# A nanobody against alanine acetyltransferase

The target is an alanine acetyltransferase from Planctobacterium marinum, or possibly one domain of it. The site is largely helical, with neighbouring loops and strands.

Target sequence: MSPYMCFDTPRLSIRPLDFGDAEMILTLNLDPDWKKYIGDRGVYDLDSAKRYIENGPMRMYRQQGFGVLAVREARSGEFVGTCGLLQRDNLKSPDIGFAFLASARGKGYAKEACLGLIEQMKKHGDWPYLEALVTPENQASISLLRKLGFEFKQNLPHFDPDKDTDLYRLTF

Starting nanobody sequence: QVQLQESGGGLVQAGGSLRLSCAASGSIARFNLVGWYRQAPGKQREFVAISFLTIKLYAGSVKGRFTISRDNAKNTVYLQMNSLEPEDTAVYYCNVDNDIDDYWGQGTQVTVSA

Predicted structure:
Amino acid sequence: MSPYMCFDTPRLSIRPLDFGDAEMILTLNLDPDWKKYIGDRGVYDLDSAKRYIENGPMRMYRQQGFGVLAVREARSGEFVGTCGLLQRDNLKSPDIGFAFLASARGKGYAKEACLGLIEQMKKHGDWPYLEALVTPENQASISLLRKLGFEFKQNLPHFDPDKDTDLYRLTF
Amino acid sequence: QVQLQESGGGLVQAGGSLRLSCAASGSIARFNLVGWYRQAPGKQREFVAISFLTIKLYAGSVKGRFTISRDNAKNTVYLQMNSLEPEDTAVYYCNVDNDIDDYWGQGTQVTVSA
């Protein structure tokens, strides 16, 4: 099992997504912030949520041993969001992606999940840096990234047809 | 509202040590994240160290030389800086953060002479 697919933090359990997560994945995809900052992924019901899980995260786990993971509060088992590594064709290192339920925000869960993943990456040393792709309008994510040591590197004007994209990088 | 005051900066020769303190005007127990950042002239403010619950993260340039700690009973955050290098010269800023409140100190100058 890849160290980037299963790990714990003081309050969180981070494990691969499965079809049991479809309702929570649907809730995330219907959130206005998801539509605004991440974009439409064609997830509008449970069936499309399951297809998203199968064709996205599950495929990535099989092909490369990492991907976007389910984040749960460790004591209650409550799903709070997603966090994990993505590999883009035009980037040499993975980028970190995360999205948390509106009800789970303000508790430091996104920072905690990201720190846990960074700790796994530093421990195993597979890459010299971690990237992050974010629209400049997403100031909450930018603030989180800067707190964790990511630095702005460049604007990528053609990376996404629907939104402006900035590249941030955390060097190990 | 919490106000932060850094102290312990100053001039030190390369190879020396300094301990920065960040005294808070009230309780810091409610902040999951405490951190230190620094800014050299003409550069962006850069990450130095954070402590988030039991997790600590350090910039690669300071790993093994700097140690972050906190004492909630004294409402104080610390940065122990050992084996200082001229490249560590910067204004150092203390931060406490809980996703709701995000407070910064005024900064303290650290100057490392060759």

Numbering runs sequentially along each chain and follows no antibody scheme. Every structure here, and every gain, loss or neutral effect, is computed rather than measured. Each mutant carries one binder edit and is compared with the template, the best design so far. An edit is carried forward only where stated.

## Across the three CDR loops

Binder D97, in CDR3, forms salt bridges with target K111 and K147. Does D97->Y make the binder stick better?

Prediction: No, it makes binding far worse. The mutant has no reliable placement on the target, probably because a neutral ring cannot replace a carboxylate between two lysines.

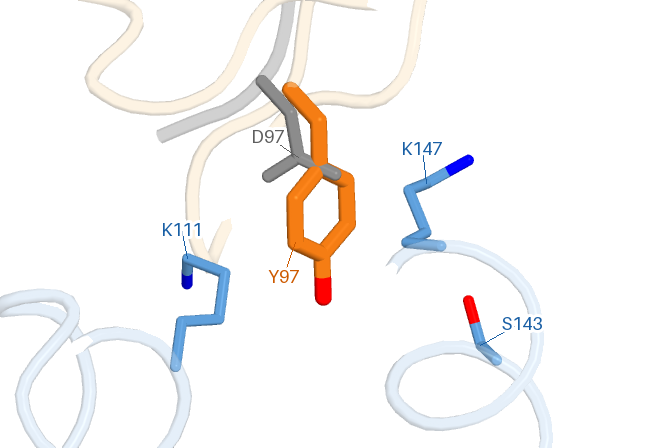
D97->Y beside target K111, S143 and K147, with the old side chain gray, the new one orange and target residues blue. Here and below, any dashes link polar atoms that lie close in one sampled model; some don't hold up in repeat predictions, and the text doesn't count them.

In CDR1, binder N32 only grazes target R11 and K107. Does the nanobody bind better with N32->D?

Prediction: No, about the same. D32 gains a salt bridge with target R11, but the cost of stripping water from the charges may cancel the benefit.

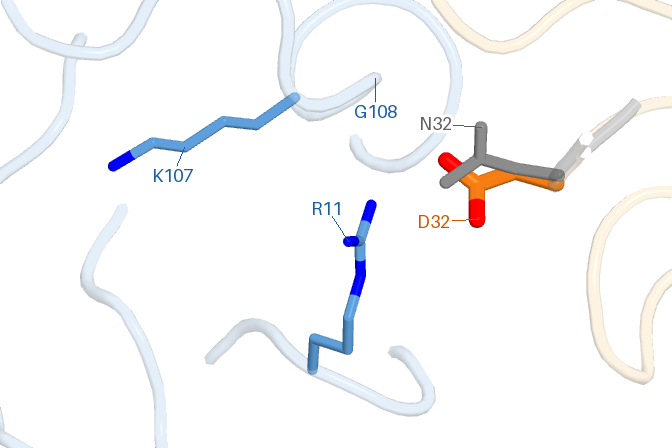
N32->D beside target R11, K107 and G108.

Binder I50, in CDR2, rests against target L115 and L148. Does I50->T leave binding intact?

Prediction: No, it impairs binding. T50 leaves both leucines and merely brushes target K147, while binder F52 loses contact with target G108 and K111. Threonine is probably too small and polar for this hydrophobic patch.

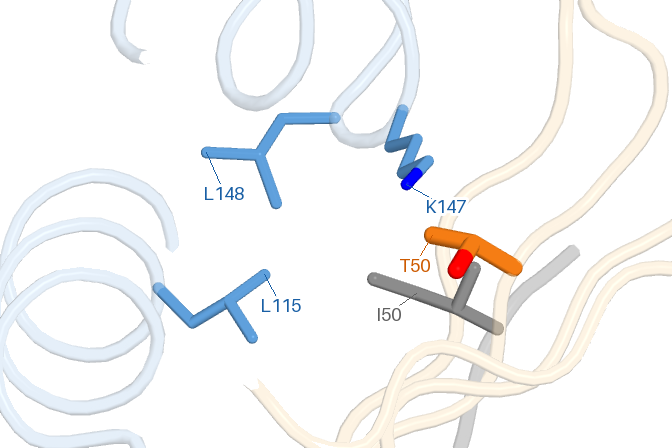
I50->T beside target L115, K147 and L148.

Binder N95, in CDR3, lies against target K147 and hydrogen-bonds to it. How does N95->D look for binding?

Prediction: Poor; binding deteriorates. D95 holds no lasting contact, and the binder shifts on the target. An acid near a lysine seems attractive, but with binder D97 and D102 already there, it may crowd in too much negative charge.

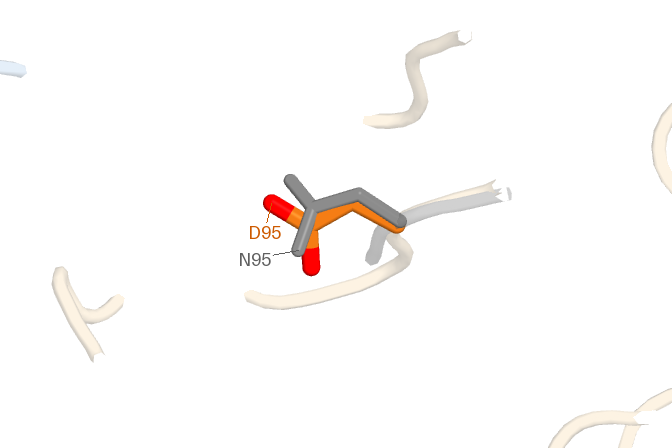
N95->D, with the template laid onto the mutant's pose.

In CDR2, binder F52 lies across target G108, K111, E112 and L115. For binding, is F52->K an upgrade or a downgrade?

Prediction: A large downgrade. No convincing bound arrangement emerges. The likely causes are the loss of a broad nonpolar ring and a new positive charge near target K111.

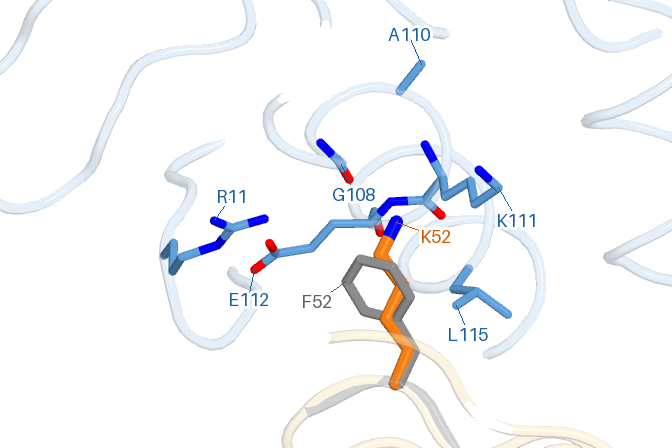
F52->K laid onto the template's pose, beside target G108, K111, E112 and L115.

## Backbone contacts in CDR2 and CDR3

Binder Y58, in CDR2, hydrogen-bonds through its backbone to target K122. Does Y58->F make the association less stable?

Prediction: No, stability is about the same. F58 keeps only a glancing contact with K122, and binder L57 parts from target I118. The deleted hydroxyl has no target partner in the template, which may explain the tolerance.

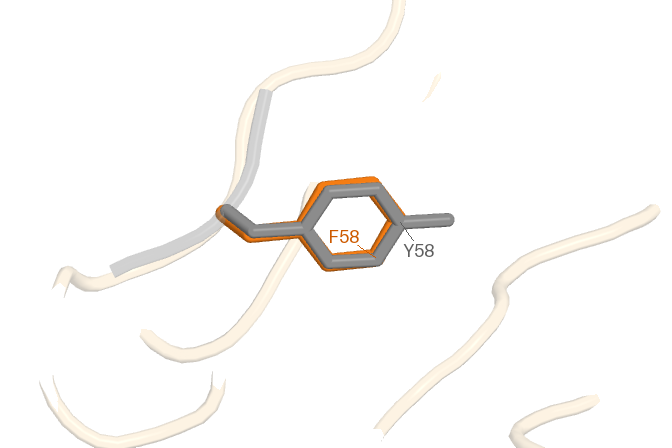
Y58->F in close-up.

Binder D99, in CDR3, touches target G106, hydrogen-bonds to the backbone of G108 and forms a salt bridge with K111. Does D99->G make the binder stick better?

Prediction: Yes, it improves binding, and this mutant becomes the template. G99 forms a backbone-to-backbone hydrogen bond with target G108, and the binder shifts. Binder L33 now meets target L115, binder T54 hydrogen-bonds to target E119, and binder E46 moves away from the like-charged target E151. Glycine's flexibility may allow a fit worth more than the lost salt bridge.

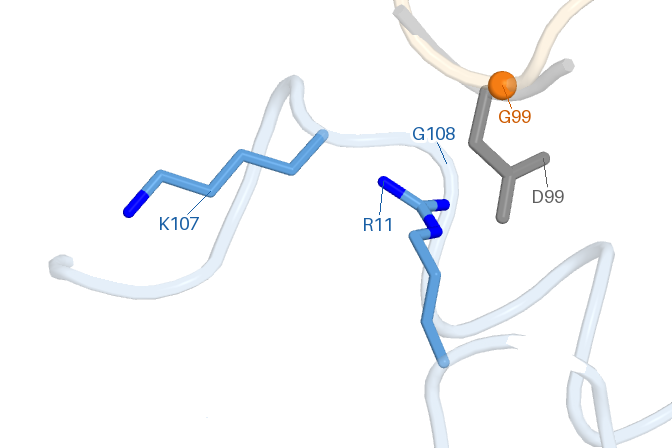
D99->G beside target R11, K107 and G108, with the earlier binder laid onto the mutant's pose.

## The CDR2 face

Binder L57 nestles against target I118, K122 and L170. Does the nanobody bind better with L57->F?

Prediction: No, worse. F57 keeps I118 and K122 but loses L170, and binder I50 comes away from target L148. The rigid ring probably fits this surface less well than branched leucine.

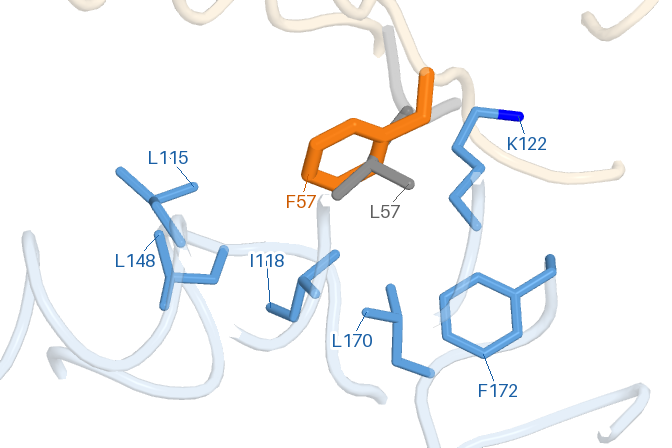
L57->F beside target I118, K122, L148 and L170.

Binder L53 leans on P10 in a target loop. Does L53->R leave binding intact?

Prediction: Yes, and it improves it, so the edit joins D99->G in the template. R53 hydrogen-bonds to the backbone of target D8 and forms a salt bridge with target E119, although binder L57 loses target I118. Arginine's long, charged side chain apparently reaches polar partners that leucine cannot use.

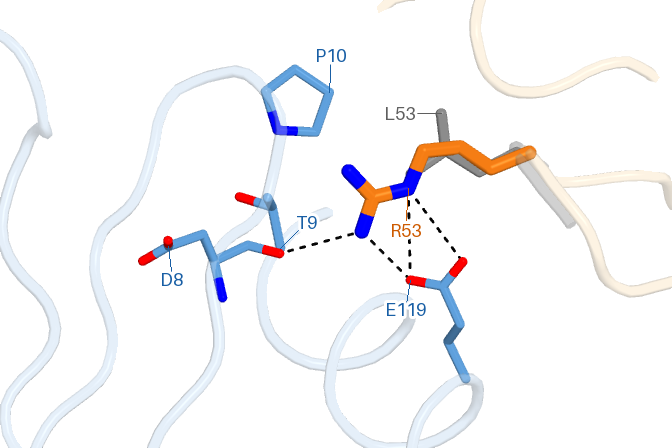
L53->R beside target D8, T9, P10 and E119.

## Side chains along CDR3 and CDR2

Binder D102, in CDR3, forms a salt bridge with target K147. How does D102->H look for binding?

Prediction: Very poor; binding deteriorates sharply. H102 finds no stable partner, and K147 also loses its hydrogen bond to binder N95 and its salt bridge to binder D97. This suggests that D102 holds the lysine in place for its other partners.

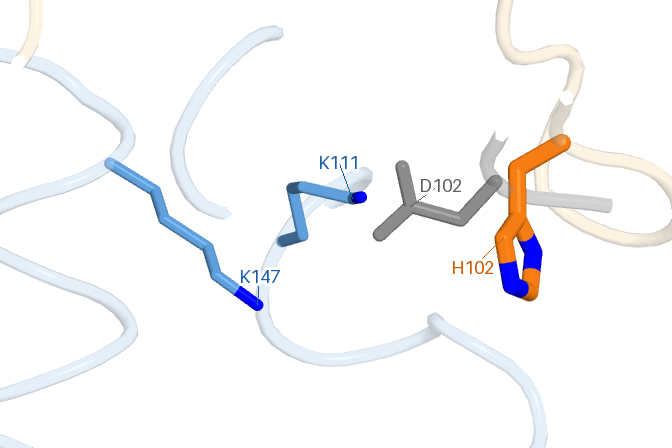
D102->H beside target K111 and K147.

Is D102->T, which puts a small polar residue in place of that same partner of target K147, an upgrade or a downgrade?

Prediction: A large downgrade. The binder takes up no well-defined position. Since histidine and threonine differ so much in shape, the missing negative charge is the likeliest shared cause.

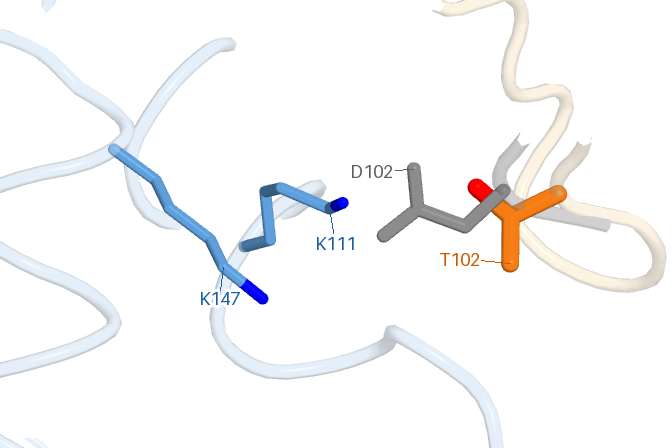
D102->T beside target K111 and K147.

Binder A59, in CDR2, just reaches target E151. Does A59->V make the association less stable?

Prediction: No, stability is about the same. V59 touches E151 just as lightly, so this peripheral position appears to have room for a little more bulk.

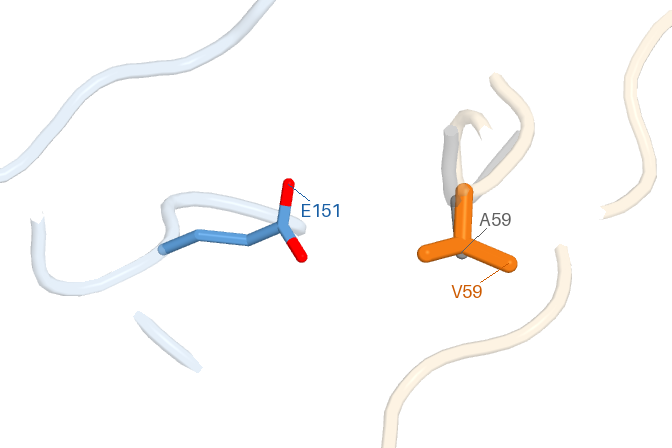
A59->V beside target E151.

Binder D97 still bridges target K111 and K147 in this template. Does D97->A make the binder stick better?

Prediction: No, it makes binding far worse. Both salt bridges vanish, A97 only skims K111, and binder N95 loses its hydrogen bond to K147. Alanine adds no bulk, which points to the lost charge.

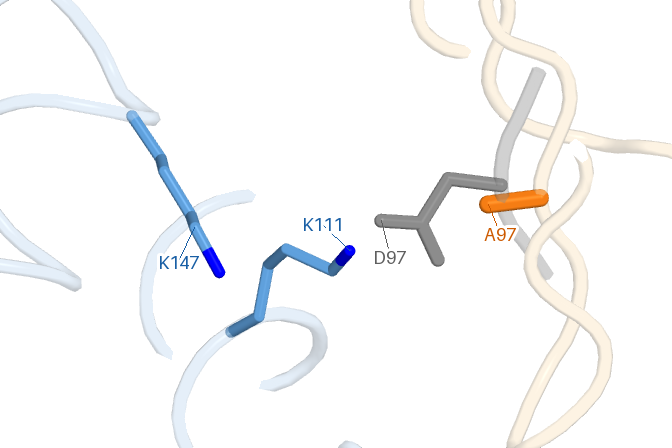
D97->A beside target K111 and K147.

In CDR2, binder I55 sits on a target helix at I118, E119 and K122. Does the nanobody bind better with I55->R?

Prediction: No, much worse. No dependable model of the complex results. Although target E119 offers an opposite charge, arginine probably spoils compact nonpolar packing and may be repelled by target K122.

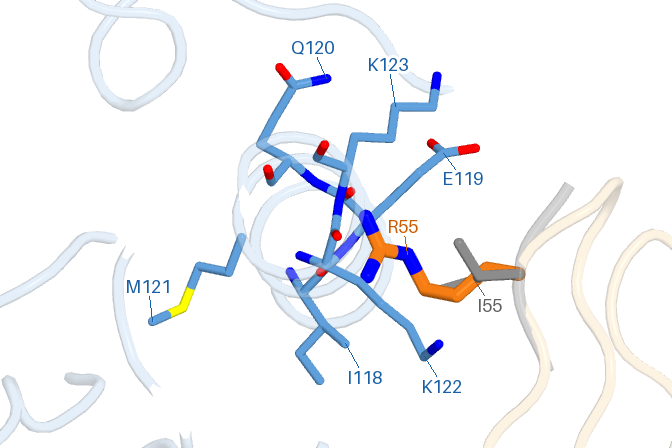
I55->R laid onto the template's pose, beside target I118, E119, K122 and K123.

Does D97->H, at the binder acid paired with target K111 and K147, leave binding intact?

Prediction: No, it severely impairs binding. The binder's placement becomes uncertain. Histidine can hydrogen-bond but, like tyrosine and alanine, lacks the negative charge these lysines seem to require.

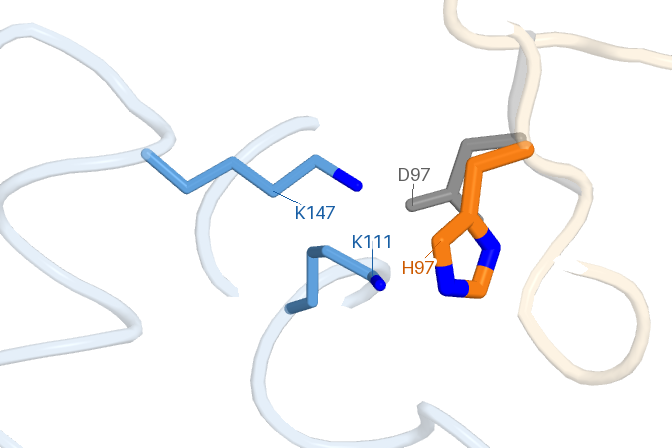
D97->H laid onto the template's pose, beside target K111 and K147.

Binder N95 retains its hydrogen bond to target K147 in this template. How does N95->F look for binding?

Prediction: Very poor; binding deteriorates greatly. F95 lies against K147 without the hydrogen bond. Binder Y37 loses its packing against that lysine, and binder F47 leaves target L148. Taken with N95->D, this suggests a position suited to a small, neutral hydrogen-bonding group.

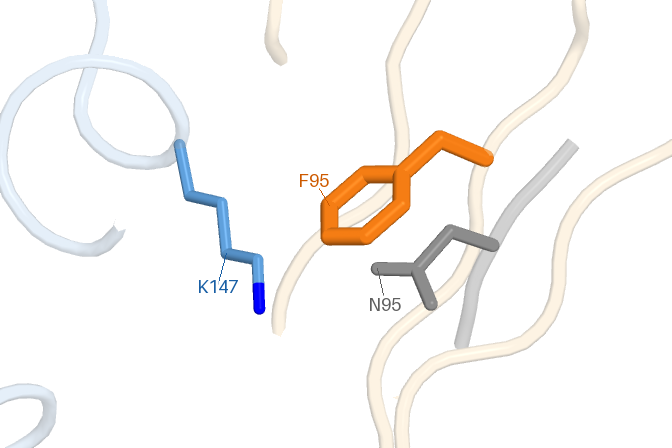
N95->F beside target K147.

## The CDR2 turn

Binder T54 hydrogen-bonds to target E119. For binding, is T54->A an upgrade or a downgrade?

Prediction: Neither; a sideways move. A54 makes only faint contact with E119. The hydrogen bond seems dispensable, perhaps because binder R53 also engages that glutamate.

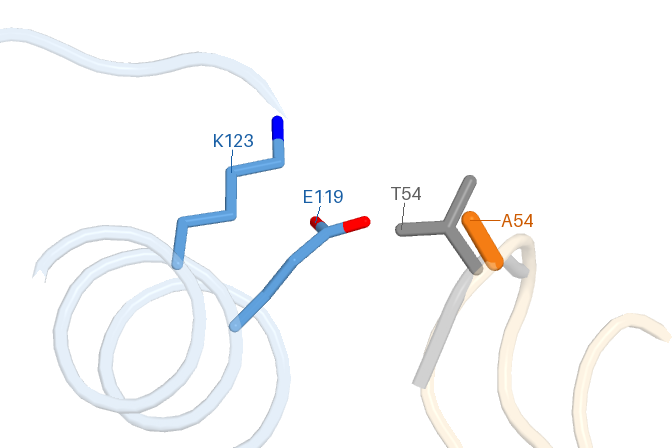
T54->A beside target E119 and K123.

Does T54->D, which replaces the same hydrogen-bond partner of target E119 with an acid, make the association less stable?

Prediction: No, stability is about the same. D54 scarcely contacts E119. Water or nearby target K123 may soften the repulsion, though the contacts do not settle this.

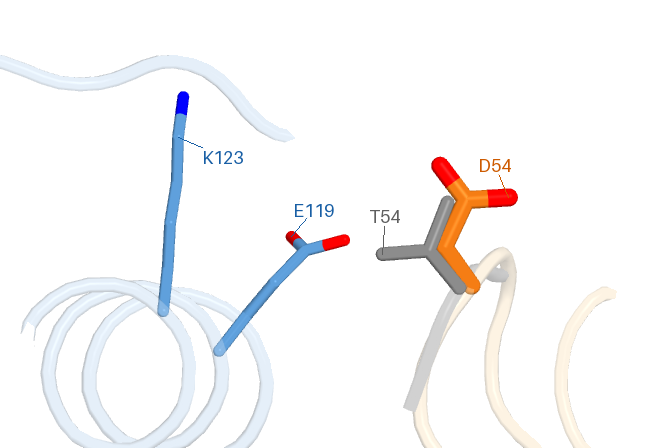
T54->D beside target E119 and K123.

## What this target wants from a binder

The best design carries D99->G and L53->R. It is predicted to bind far better than the starting nanobody, with a confidently modelled interface.

Final sequence: QVQLQESGGGLVQAGGSLRLSCAASGSIARFNLVGWYRQAPGKQREFVAISFRTIKLYAGSVKGRFTISRDNAKNTVYLQMNSLEPEDTAVYYCNVDNGIDDYWGQGTQVTVSA

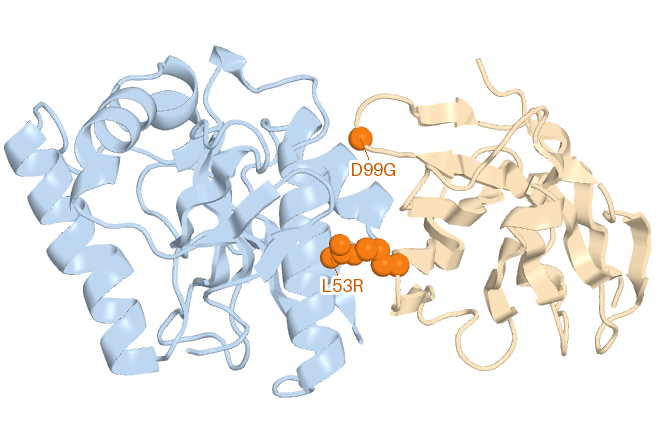
The whole final complex, with the target pale blue, the binder pale orange and the side chains changed from the start as orange spheres.

The predictions favor a precise polar network around target K111 and K147. Binder D97 and D102 supply the negative charges, N95 adds a neutral amide, and framework Y37 bonds to the backbone of K147. Avoid removing either acid, or putting an acid or a large ring at binder position 95.

They also favor well-fitted hydrophobic side chains over target L115, I118, L148 and L170: binder I50, F52, I55 and L57. Binder L33 and F47 share this patch, though neither is tested. Avoid polar or charged replacements at 50, 52 and 55, and an aromatic ring at 57.

At the edges, the models prefer glycine at binder position 99, against target G108, and arginine at 53, reaching target D8 and E119. Binder positions 32, 54, 58 and 59 tolerate the edits tried without benefit. Judge each salt bridge by its surroundings: predicted binding is unchanged on gaining one at 32, improves despite losing one at 99, and falls steeply without those at 97 or 102.